# Fitting an antibody Fv to a basic patch on a DnaJ-like protein

The site on this DnaJ-like protein from Cytophagales is largely helical and crowded with arginine and lysine. These side chains end in a positive charge but carry it on a long, partly nonpolar stem, so a binder faces two chemical tasks: pairing the charges and covering the stems.

Target sequence: MEFEAYLRLKKIDPQTFSTVDPDRYAEWKALFITMHPESFTAQKKFLVNEIRRRYHLKEDVSKPQ

Starting Fv: VH: QVQLVQSGAEVKKPGSSVKVSCKASGGTFGDDDISWVRQAPGQGLEWMGWIFPSDGVANYAQKFQGRVIITADESSNTAYMELNSLKSEDTAVYYCAKEVYLDDSSSSDYSVLVMEIWGQGTMVTVSS VL: DIVLTQTPLSLPVSLGDQASISCRSSQSLVLSNGNTYLHWYLQKPGQSPKLLIYKVSNRFSGVPDRFSGSGSGTDFTLKISRVEAEDLGVYFCSQTLNGEYTTFGAGTKLELK

Backbone model:
């Protein structure tokens, strides 16, 4: 699984993340390629949600508001 | 339309615990964070923490770390906030709120979190 | 910690008055993308808070155009061009800059003279 596909699965916008927080993006990408995605998630558990809240992937307009 | 309905008022003694429920209806429960905010009588709003119901991961304000437990049950569309070791200073109305992401429809703008939908509040009174 | 300081804490008005409420942040609420993460809520007597304005100046759905927000960086203002009875209550500014936590100002009570 590519790192950007993983980020989208976690509701994280890869473009926003890489633009606003490039150092952390690079650190996470480098770590991600060394392990299984589930292991990465377990290691970053709380931080994945913090990043999701900061750099949220815009949802499809068909979702109810 | 999404609604949040909270459990009823409670009267508690110091040293005890309270668990307030917040049931969501009319929308997707697991996709949005639920925050808990309290308001002491005549005071302002104080954020306590949030939970992402989809994975059950919660984050707490430092003031409440170790005393508050926020949980969610996706099968019943209900979030819970439990506050332990109650003191008289914990007398407050406790709100749950659903956080959503809003933008101004520009493709270059980032979404912003707001507390769009609030429960009706639960009065918790702590007295000896 | 980001601290929001509201002034005044109490704002007595007559119906039809203009009202102006200030919120000052202990640090800039602007991200490198240019967006500013300052919002306004109204809590009417006996009710839960409701969102009024997000990202400084965007009125939430159903909010009348007599409400306007402005400001930049650390200094923000909410204005009501003509106060109506349903506008009475407590106004809170709020910030969501980091996504990790939310903070609120202490509130400004808009009340009749």
């Amino acid at each position: 699984m590519e790192f950007e596909a993983y980020l989208r699965l976690k509701k994280i916008d890869p473009q926003t993340f890489s633009t606003v927080d490039p150092d952390r993006y690079a650190e996470w990408k480098a770590l991600f390629i060394t392990m299984h995605p589930e292991s990465f998630t377990a290691q970053k558990k709380f931080l994945v949600n913090e990043i999701r809240r900061r750099y949220h992937l815009k949802e499809d307009v068909s979702k109810p508001q | 339309q999404v609604q949040l309905v909270q459990s009823g008022a409670e009267v508690k003694k110091p040293g005890s615990s309270v668990k307030v429920s917040c049931k969501a209806s009319g929308g997707t429960f697991g996709d949005d964070d639920i925050s808990w905010v309290r308001q002491a009588p005549g005071q302002g709003l104080e954020w306590m923490g949030w939970i992402f119901p989809s994975d059950g991961v919660a984050n707490y304000a430092q003031k409440f770390q170790g005393r508050v437990i926020i949980t969610a049950d996706e099968s019943s569309n209900t979030a819970y906030m439990e506050l332990n070791s109650l003191k008289s200073e914990d007398t407050a109305v406790y709100y749950c709120a659903k956080e959503v992401y809003l933008d101004d429809s520009s493709s270059s703008d980032y979404s912003v979190l707001v507390m769009e939908i609030w429960g009706q509040g639960t009065m918790v009174t702590v007295s000896s | 910690d980001i601290v929001l300081t509201q002034t005044p804490l109490s704002l007595p008005v007559s119906l039809g008055d203009q009202a102006s409420i200030s919120c000052r942040s202990s640090q800039s609420l602007v991200l490198s993308n240019g967006n500013t993460y300052l919002h306004w809520y109204l809590q009417k007597p006996g009710q839960s808070p409701k969102l009024l304005i997000y990202k400084v100046s965007n009125r939430f759905s159903g909010v009348p155009d007599r409400f306007s927000g402005s400001g930049s960086g650390t200094d923000f203002t909410l204005k009501i061009s003509r106060v109506e009875a349903e506008d009475l209550g407590v106004y809170f500014c709020s910030q969501t800059l980091n996504g990790e936590y939310t903070t609120f100002g202490a509130g400004t009570k808009l009340e009749l003279k």

All structures and binding changes here come from computational prediction, with no laboratory measurement. Numbering runs sequentially along each chain and follows no antibody scheme. Binder residues are labeled heavy or light, and all others belong to the target. Each variant is built on and compared with the current lead, initially the starting Fv.

## Around the target's arginine pair

Threonine in place of heavy Asp33, glutamate in place of heavy Asp103 and phenylalanine in place of heavy Ser107 together likely disfavor complex formation. In the lead, heavy Asp33 forms salt bridges with Arg52 and Arg53, heavy Asp103 pairs with Lys58, and heavy Ser107 only grazes that lysine. The variant has no reliable pose. Losing the acid beside the arginines is a plausible cause, but the replacements cannot be separated.

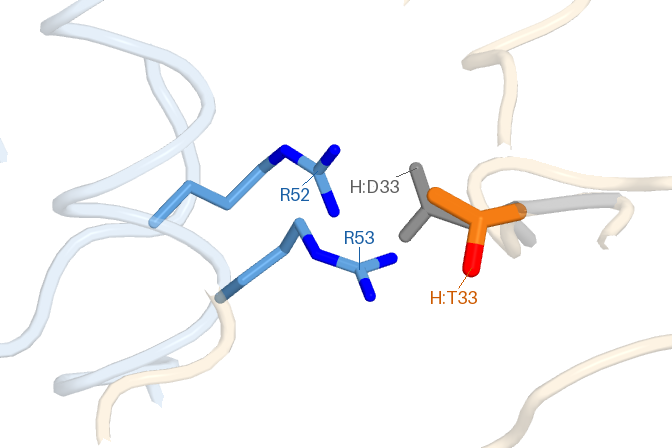
Threonine in place of heavy Asp33, laid onto the lead's pose near Arg52 and Arg53, with the old side chain gray, the new one orange and target residues blue. Only one of the repeated predictions is pictured each time, with dashes for its possible hydrogen bonds; the description keeps to bonds found in a majority of the models.

Combining tyrosine in place of heavy Phe52, aspartate in place of heavy Tyr101 and proline in place of heavy Ser111 is predicted to compromise affinity severely. Heavy Phe52 normally rests against Asn49 and Arg52, while heavy Tyr101 hydrogen-bonds to Arg52 and covers Arg53 and His56. Heavy Ser111 is peripheral. No dependable pose emerges, possibly because a ring is lost or because proline constrains heavy CDR3.

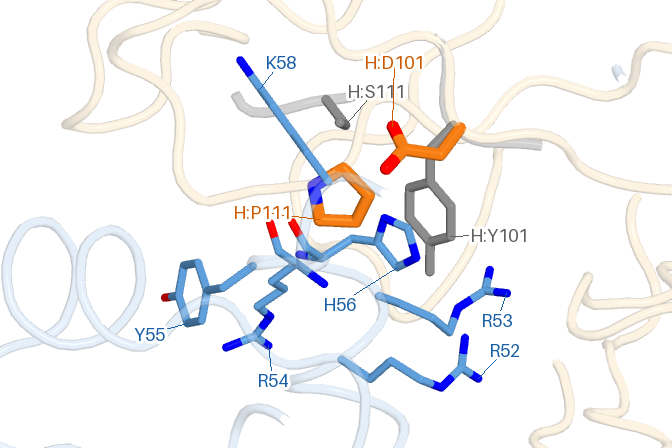
Aspartate in place of heavy Tyr101 and proline in place of heavy Ser111, overlaid on the lead's pose near Arg52, Arg53, His56 and Lys58.

The predicted binding call for valine in place of heavy Phe52, with phenylalanine in place of both heavy Asp55 and light Gly99, is a large loss. Heavy Phe52 and heavy Asp55 engage Asn49 in the lead, and the backbone of light Gly99 bonds to Arg53. The variant cannot be placed with confidence, so lost contacts and added bulk both remain possible causes.

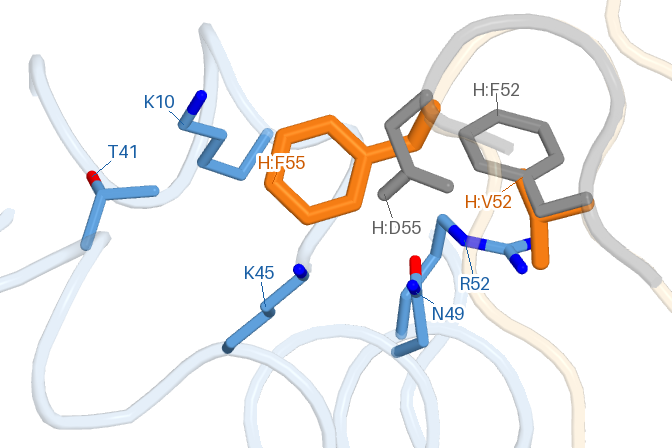
Valine in place of heavy Phe52 and phenylalanine in place of heavy Asp55, overlaid on the lead's pose near Lys10, Asn49 and Arg52.

When lysine in place of heavy Tyr101 is modeled alone, the complex is strongly destabilized and its pose becomes uncertain. A ring lying against Arg53 and His56 gives way to a positive charge among arginines. Repulsion may contribute, but aspartate here also belongs to a losing variant, so the missing ring is the simpler inference.

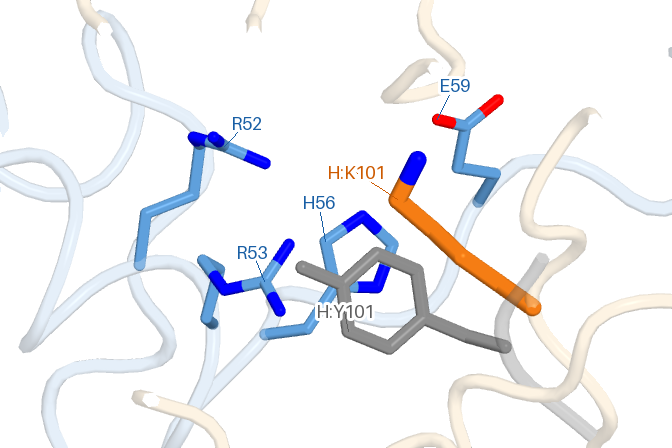
Lysine in place of heavy Tyr101, overlaid on the lead's pose near Arg52, Arg53 and His56.

Glutamine in place of heavy Asp33 likely disfavors complex formation, and no trustworthy pose results. Its amide can form hydrogen bonds but cannot reproduce the salt bridges to Arg52 and Arg53, which suggests that the charge matters.

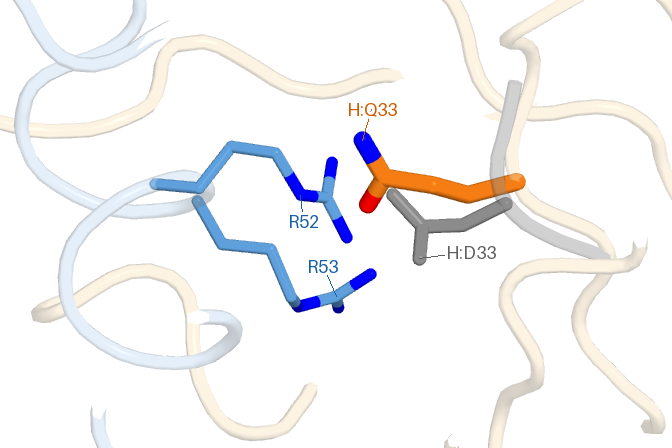
Glutamine in place of heavy Asp33, overlaid on the lead's pose beside Arg52 and Arg53.

Glutamate in place of heavy Asp33, arginine in place of heavy Tyr110 and lysine in place of light Ser32 are jointly expected to weaken affinity. The glutamate keeps both salt bridges. Heavy Arg110 lies against Arg54, whereas the tyrosine touched Thr16 and Val20, and light Lys32 finds no steady partner. The pose shifts, and heavy Asp55 exchanges Asn49 for Lys10 and Arg52. The longer acid or the added positive charges could be responsible.

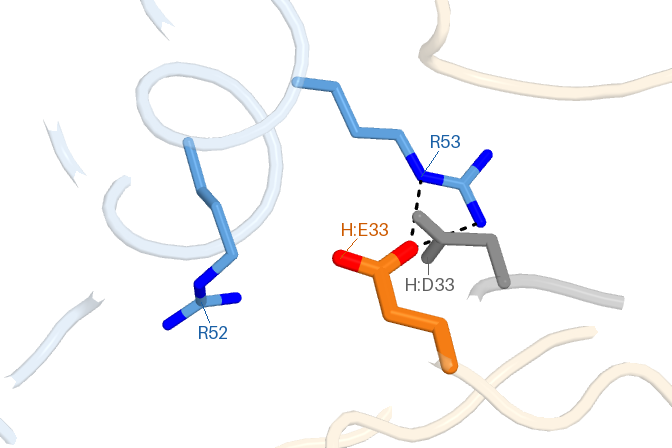
Glutamate in place of heavy Asp33, with Arg52 and Arg53.

## Heavy CDR2 and the surrounding loops

The predicted call for tyrosine in place of heavy Trp50 is a large gain, and this variant becomes the current lead. Both rings pack against Asn49 and Arg53, so the visible differences lie nearby. Heavy Val57 gains packing and a backbone hydrogen bond with Asn49, while heavy Asp55 leaves Asn49 for a salt bridge with Lys10. Heavy Phe52 also leaves Asn49, and heavy Asp33 loses its packing on Arg53. The smaller ring probably lets CDR2 settle more favorably against the helix.

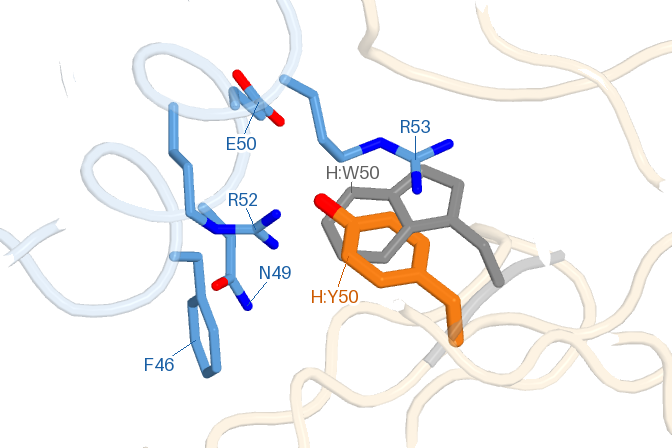
Tyrosine in place of heavy Trp50, with Phe46, Asn49, Glu50, Arg52 and Arg53.

Modeled with aspartate in place of heavy Tyr50, the complex is greatly destabilized. The acid forms a salt bridge with Arg53 but gives up the ring's packing. Heavy Val57 loses its bond to Asn49, and heavy Asn59 loses its hold on Phe46. An extra ion pair apparently cannot substitute for a ring that supports its neighbors.

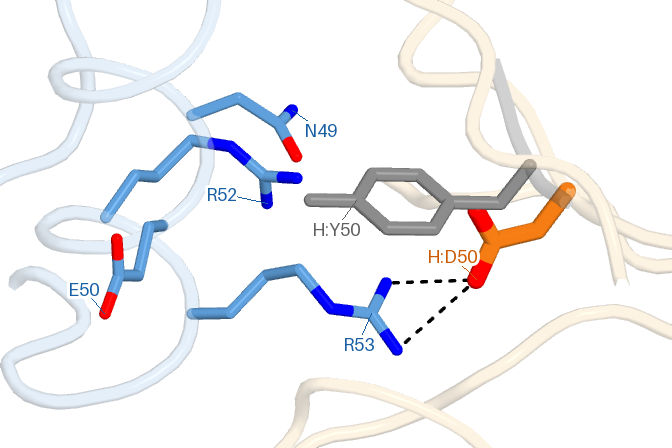
Aspartate in place of heavy Tyr50, with Asn49, Glu50, Arg52 and Arg53.

Serine in place of heavy Glu116 likely disfavors complex formation by a wide margin. Neither side chain touches the target steadily, so direct contacts do not explain this. The pose shifts, separating heavy Val57 from Phe46 and heavy Tyr101 from Arg53. The glutamate may help shape the base of heavy CDR3.

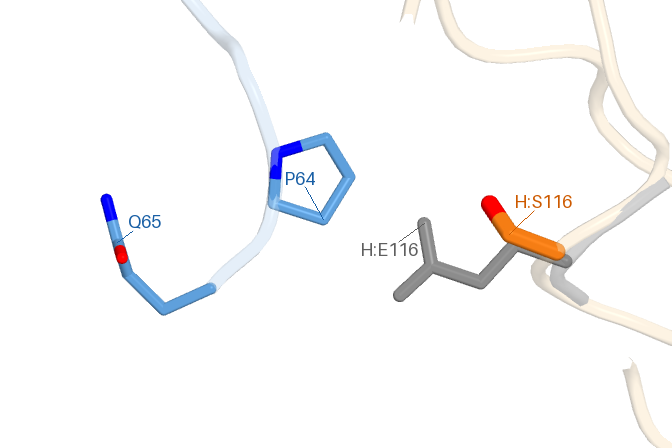
Serine in place of heavy Glu116, with Pro64 and Gln65.

Isoleucine in place of heavy Tyr50, with leucine in place of both light Phe60 and light Gly99, is predicted to lower affinity. In a shifted pose, the isoleucine touches Phe46 instead of Asn49 and Arg53. Light Leu99 adds packing on Arg53 and Arg54, and light position 60 stays out of steady contact. Heavy Asp55 and heavy Val57 lose the contacts that arrived with the tyrosine, hinting at the ring's role without isolating it.

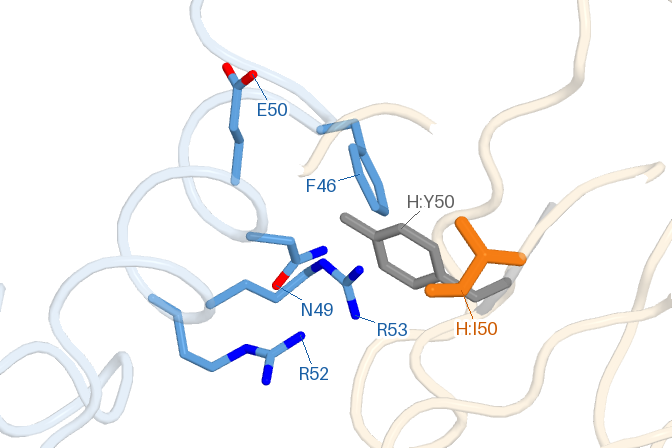
Isoleucine in place of heavy Tyr50, with Phe46, Asn49, Glu50, Arg52 and Arg53.

For asparagine in place of heavy Phe52, the computed call is a loss. The phenyl ring lies against Arg52, whereas the short amide only brushes it and Asn49. Farther away, heavy Tyr110 releases Val20, Arg54 and Tyr55. Covering this arginine seems to need a broad side chain.

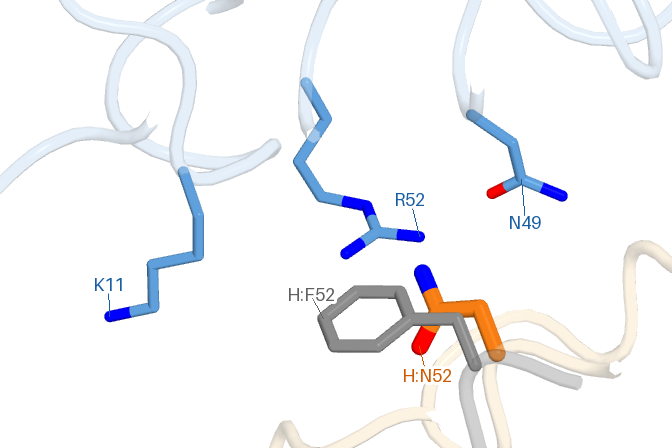
Asparagine in place of heavy Phe52, with Lys11, Asn49 and Arg52.

Modeling leucine in place of heavy Tyr50, proline in place of heavy Phe52 and glutamate in place of heavy Asp103 destabilizes the complex. The leucine keeps Arg53 but misses Asn49, the proline scarcely reaches Arg52, and heavy Asn59 loses its bond to the Phe46 backbone. The glutamate forms a salt bridge with Lys58, which the aspartate only skims in this lead. That pairing apparently fails to offset the loss of both rings.

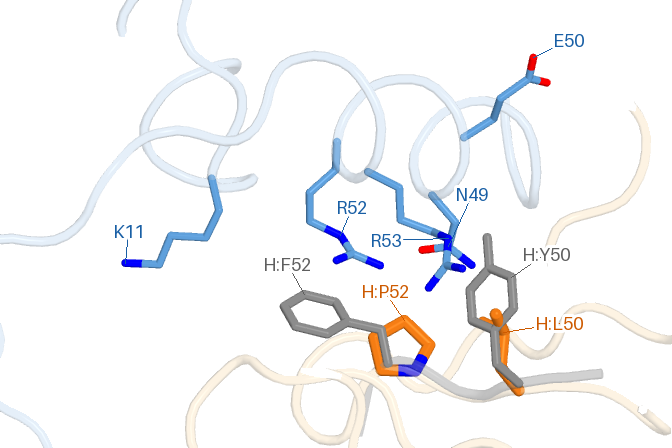
Leucine in place of heavy Tyr50 and proline in place of heavy Phe52, with Lys11, Asn49, Arg52 and Arg53.

## Light CDR3 and the flanking heavy loops

Alanine in place of light Gly99 likely works against complex formation. It keeps the backbone bond to Arg53 and adds packing on Arg53 and Arg54, but light Asn98 loses its backbone bond to Arg54 and heavy Asn59 its packing on Asn49. Leucine and phenylalanine here also belong to losing variants, so the loop may depend on glycine's small size or flexibility.

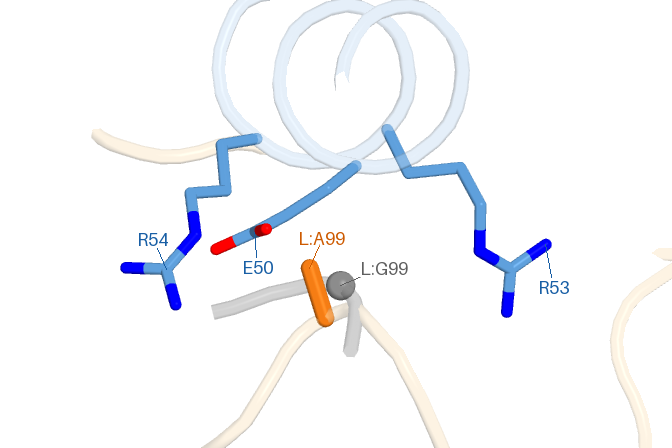
Alanine in place of light Gly99, with Glu50, Arg53 and Arg54.

Tryptophan in place of heavy Phe52, tyrosine in place of heavy Asp103 and glutamine in place of light Glu100 are predicted to boost affinity, and all three pass into the current lead. The indole keeps Arg52 and extends to Lys10 and Lys11. The glutamine removes a negative charge beside Glu50 and packs against it, at the cost of a salt bridge to Arg54. Heavy Tyr103 only skirts Val61, Ser62 and Pro64, while heavy Tyr110 leaves Arg54 and Tyr55. Broader packing and reduced repulsion are both plausible contributors.

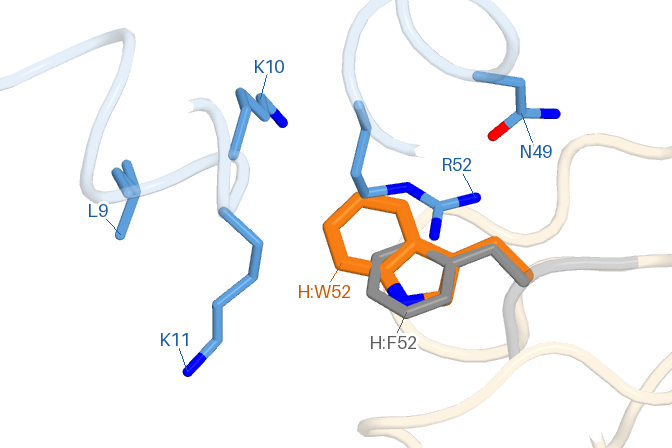
Tryptophan in place of heavy Phe52, with Leu9, Lys10, Lys11, Asn49 and Arg52.

The predicted call for phenylalanine in place of heavy Trp52 is a loss. The smaller ring retains Arg52 but reaches neither lysine, and heavy Tyr101 slips off Arg53. This reversal isolates a benefit of tryptophan, probably its wider cover of basic side chains. The separate effects of heavy Tyr103 and light Gln100 remain unknown.

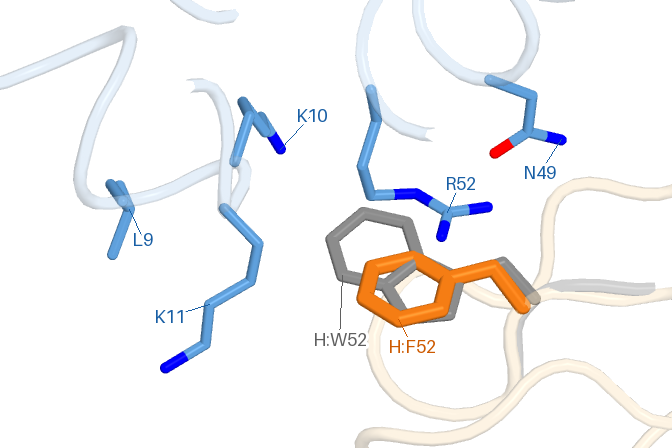
Phenylalanine in place of heavy Trp52, with Leu9, Lys10, Lys11, Asn49 and Arg52.

When serine in place of heavy Val57, alanine in place of heavy Asn59 and methionine in place of light Asn98 are modeled, the complex is destabilized. The serine hydrogen-bonds to Asn49 but lacks the valine's packing on Lys45, Phe46 and Asn49. The alanine forfeits hydrogen bonds to Asn49 and the Phe46 backbone, and the methionine drops the side-chain bond to Arg54. The pose shifts, and new heavy CDR3 contacts with Arg54 and Tyr55 do not appear to compensate.

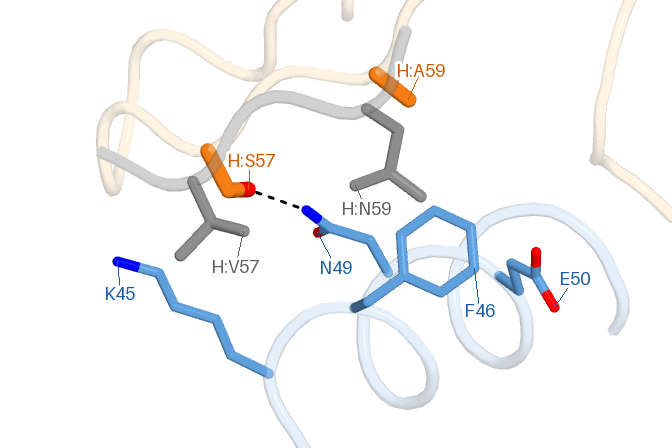
Serine in place of heavy Val57 and alanine in place of heavy Asn59, with Lys45, Phe46, Asn49 and Glu50.

Histidine in place of heavy Val57, tryptophan in place of heavy Glu99 and threonine in place of heavy Leu102 likely impair complex formation severely. No credible pose is found. Removing the salt bridge between heavy Glu99 and Arg53, or crowding the valine's place beside Phe46, could account for this. Heavy Leu102 has only a glancing contact with Ser62 to lose.

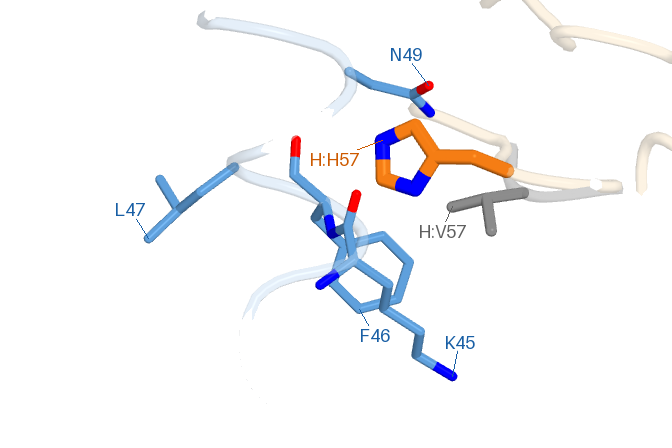
Histidine in place of heavy Val57, overlaid on the lead's pose near Lys45, Phe46, Leu47 and Asn49.

## What the target asks of a binder

The best design overall carries heavy Tyr50, heavy Trp52, heavy Tyr103 and light Gln100. It is predicted to bind far better than the starting Fv, with a confidently modeled interface.

Final Fv: VH: QVQLVQSGAEVKKPGSSVKVSCKASGGTFGDDDISWVRQAPGQGLEWMGYIWPSDGVANYAQKFQGRVIITADESSNTAYMELNSLKSEDTAVYYCAKEVYLYDSSSSDYSVLVMEIWGQGTMVTVSS VL: DIVLTQTPLSLPVSLGDQASISCRSSQSLVLSNGNTYLHWYLQKPGQSPKLLIYKVSNRFSGVPDRFSGSGSGTDFTLKISRVEAEDLGVYFCSQTLNGQYTTFGAGTKLELK

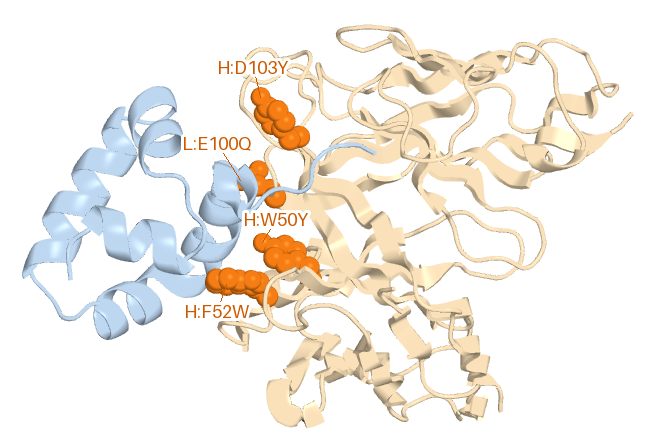
The whole final complex, with the target pale blue, the binder pale orange and side chains that differ from the start as orange spheres.

The predictions favor surrounding Arg52 and Arg53 with both acids and aromatic rings. Heavy Asp33 and heavy Glu99 supply the central salt bridges, while heavy Asp55 and heavy Asp109 pair with Lys10 and Lys58. Ring size depends on position: tyrosine suits heavy 50 against Asn49 and Arg53, tryptophan suits heavy 52 across Lys10, Lys11 and Arg52, and tyrosine suits heavy 101 against Arg53 and His56.

Around this core, the favored design keeps a compact nonpolar valine at heavy 57 and a hydrogen-bonding asparagine at heavy 59, both facing Phe46 and Asn49. Light Asn98 and light Gly99 hold Arg54 and Arg53, and neutral light Gln100 sits beside Glu50.

The predictions argue against neutralizing heavy Asp33, enlarging light Gly99, or trading the central rings for small or charged side chains, even when a new salt bridge results. They also favor keeping heavy Glu116, although it makes no steady contact with the target.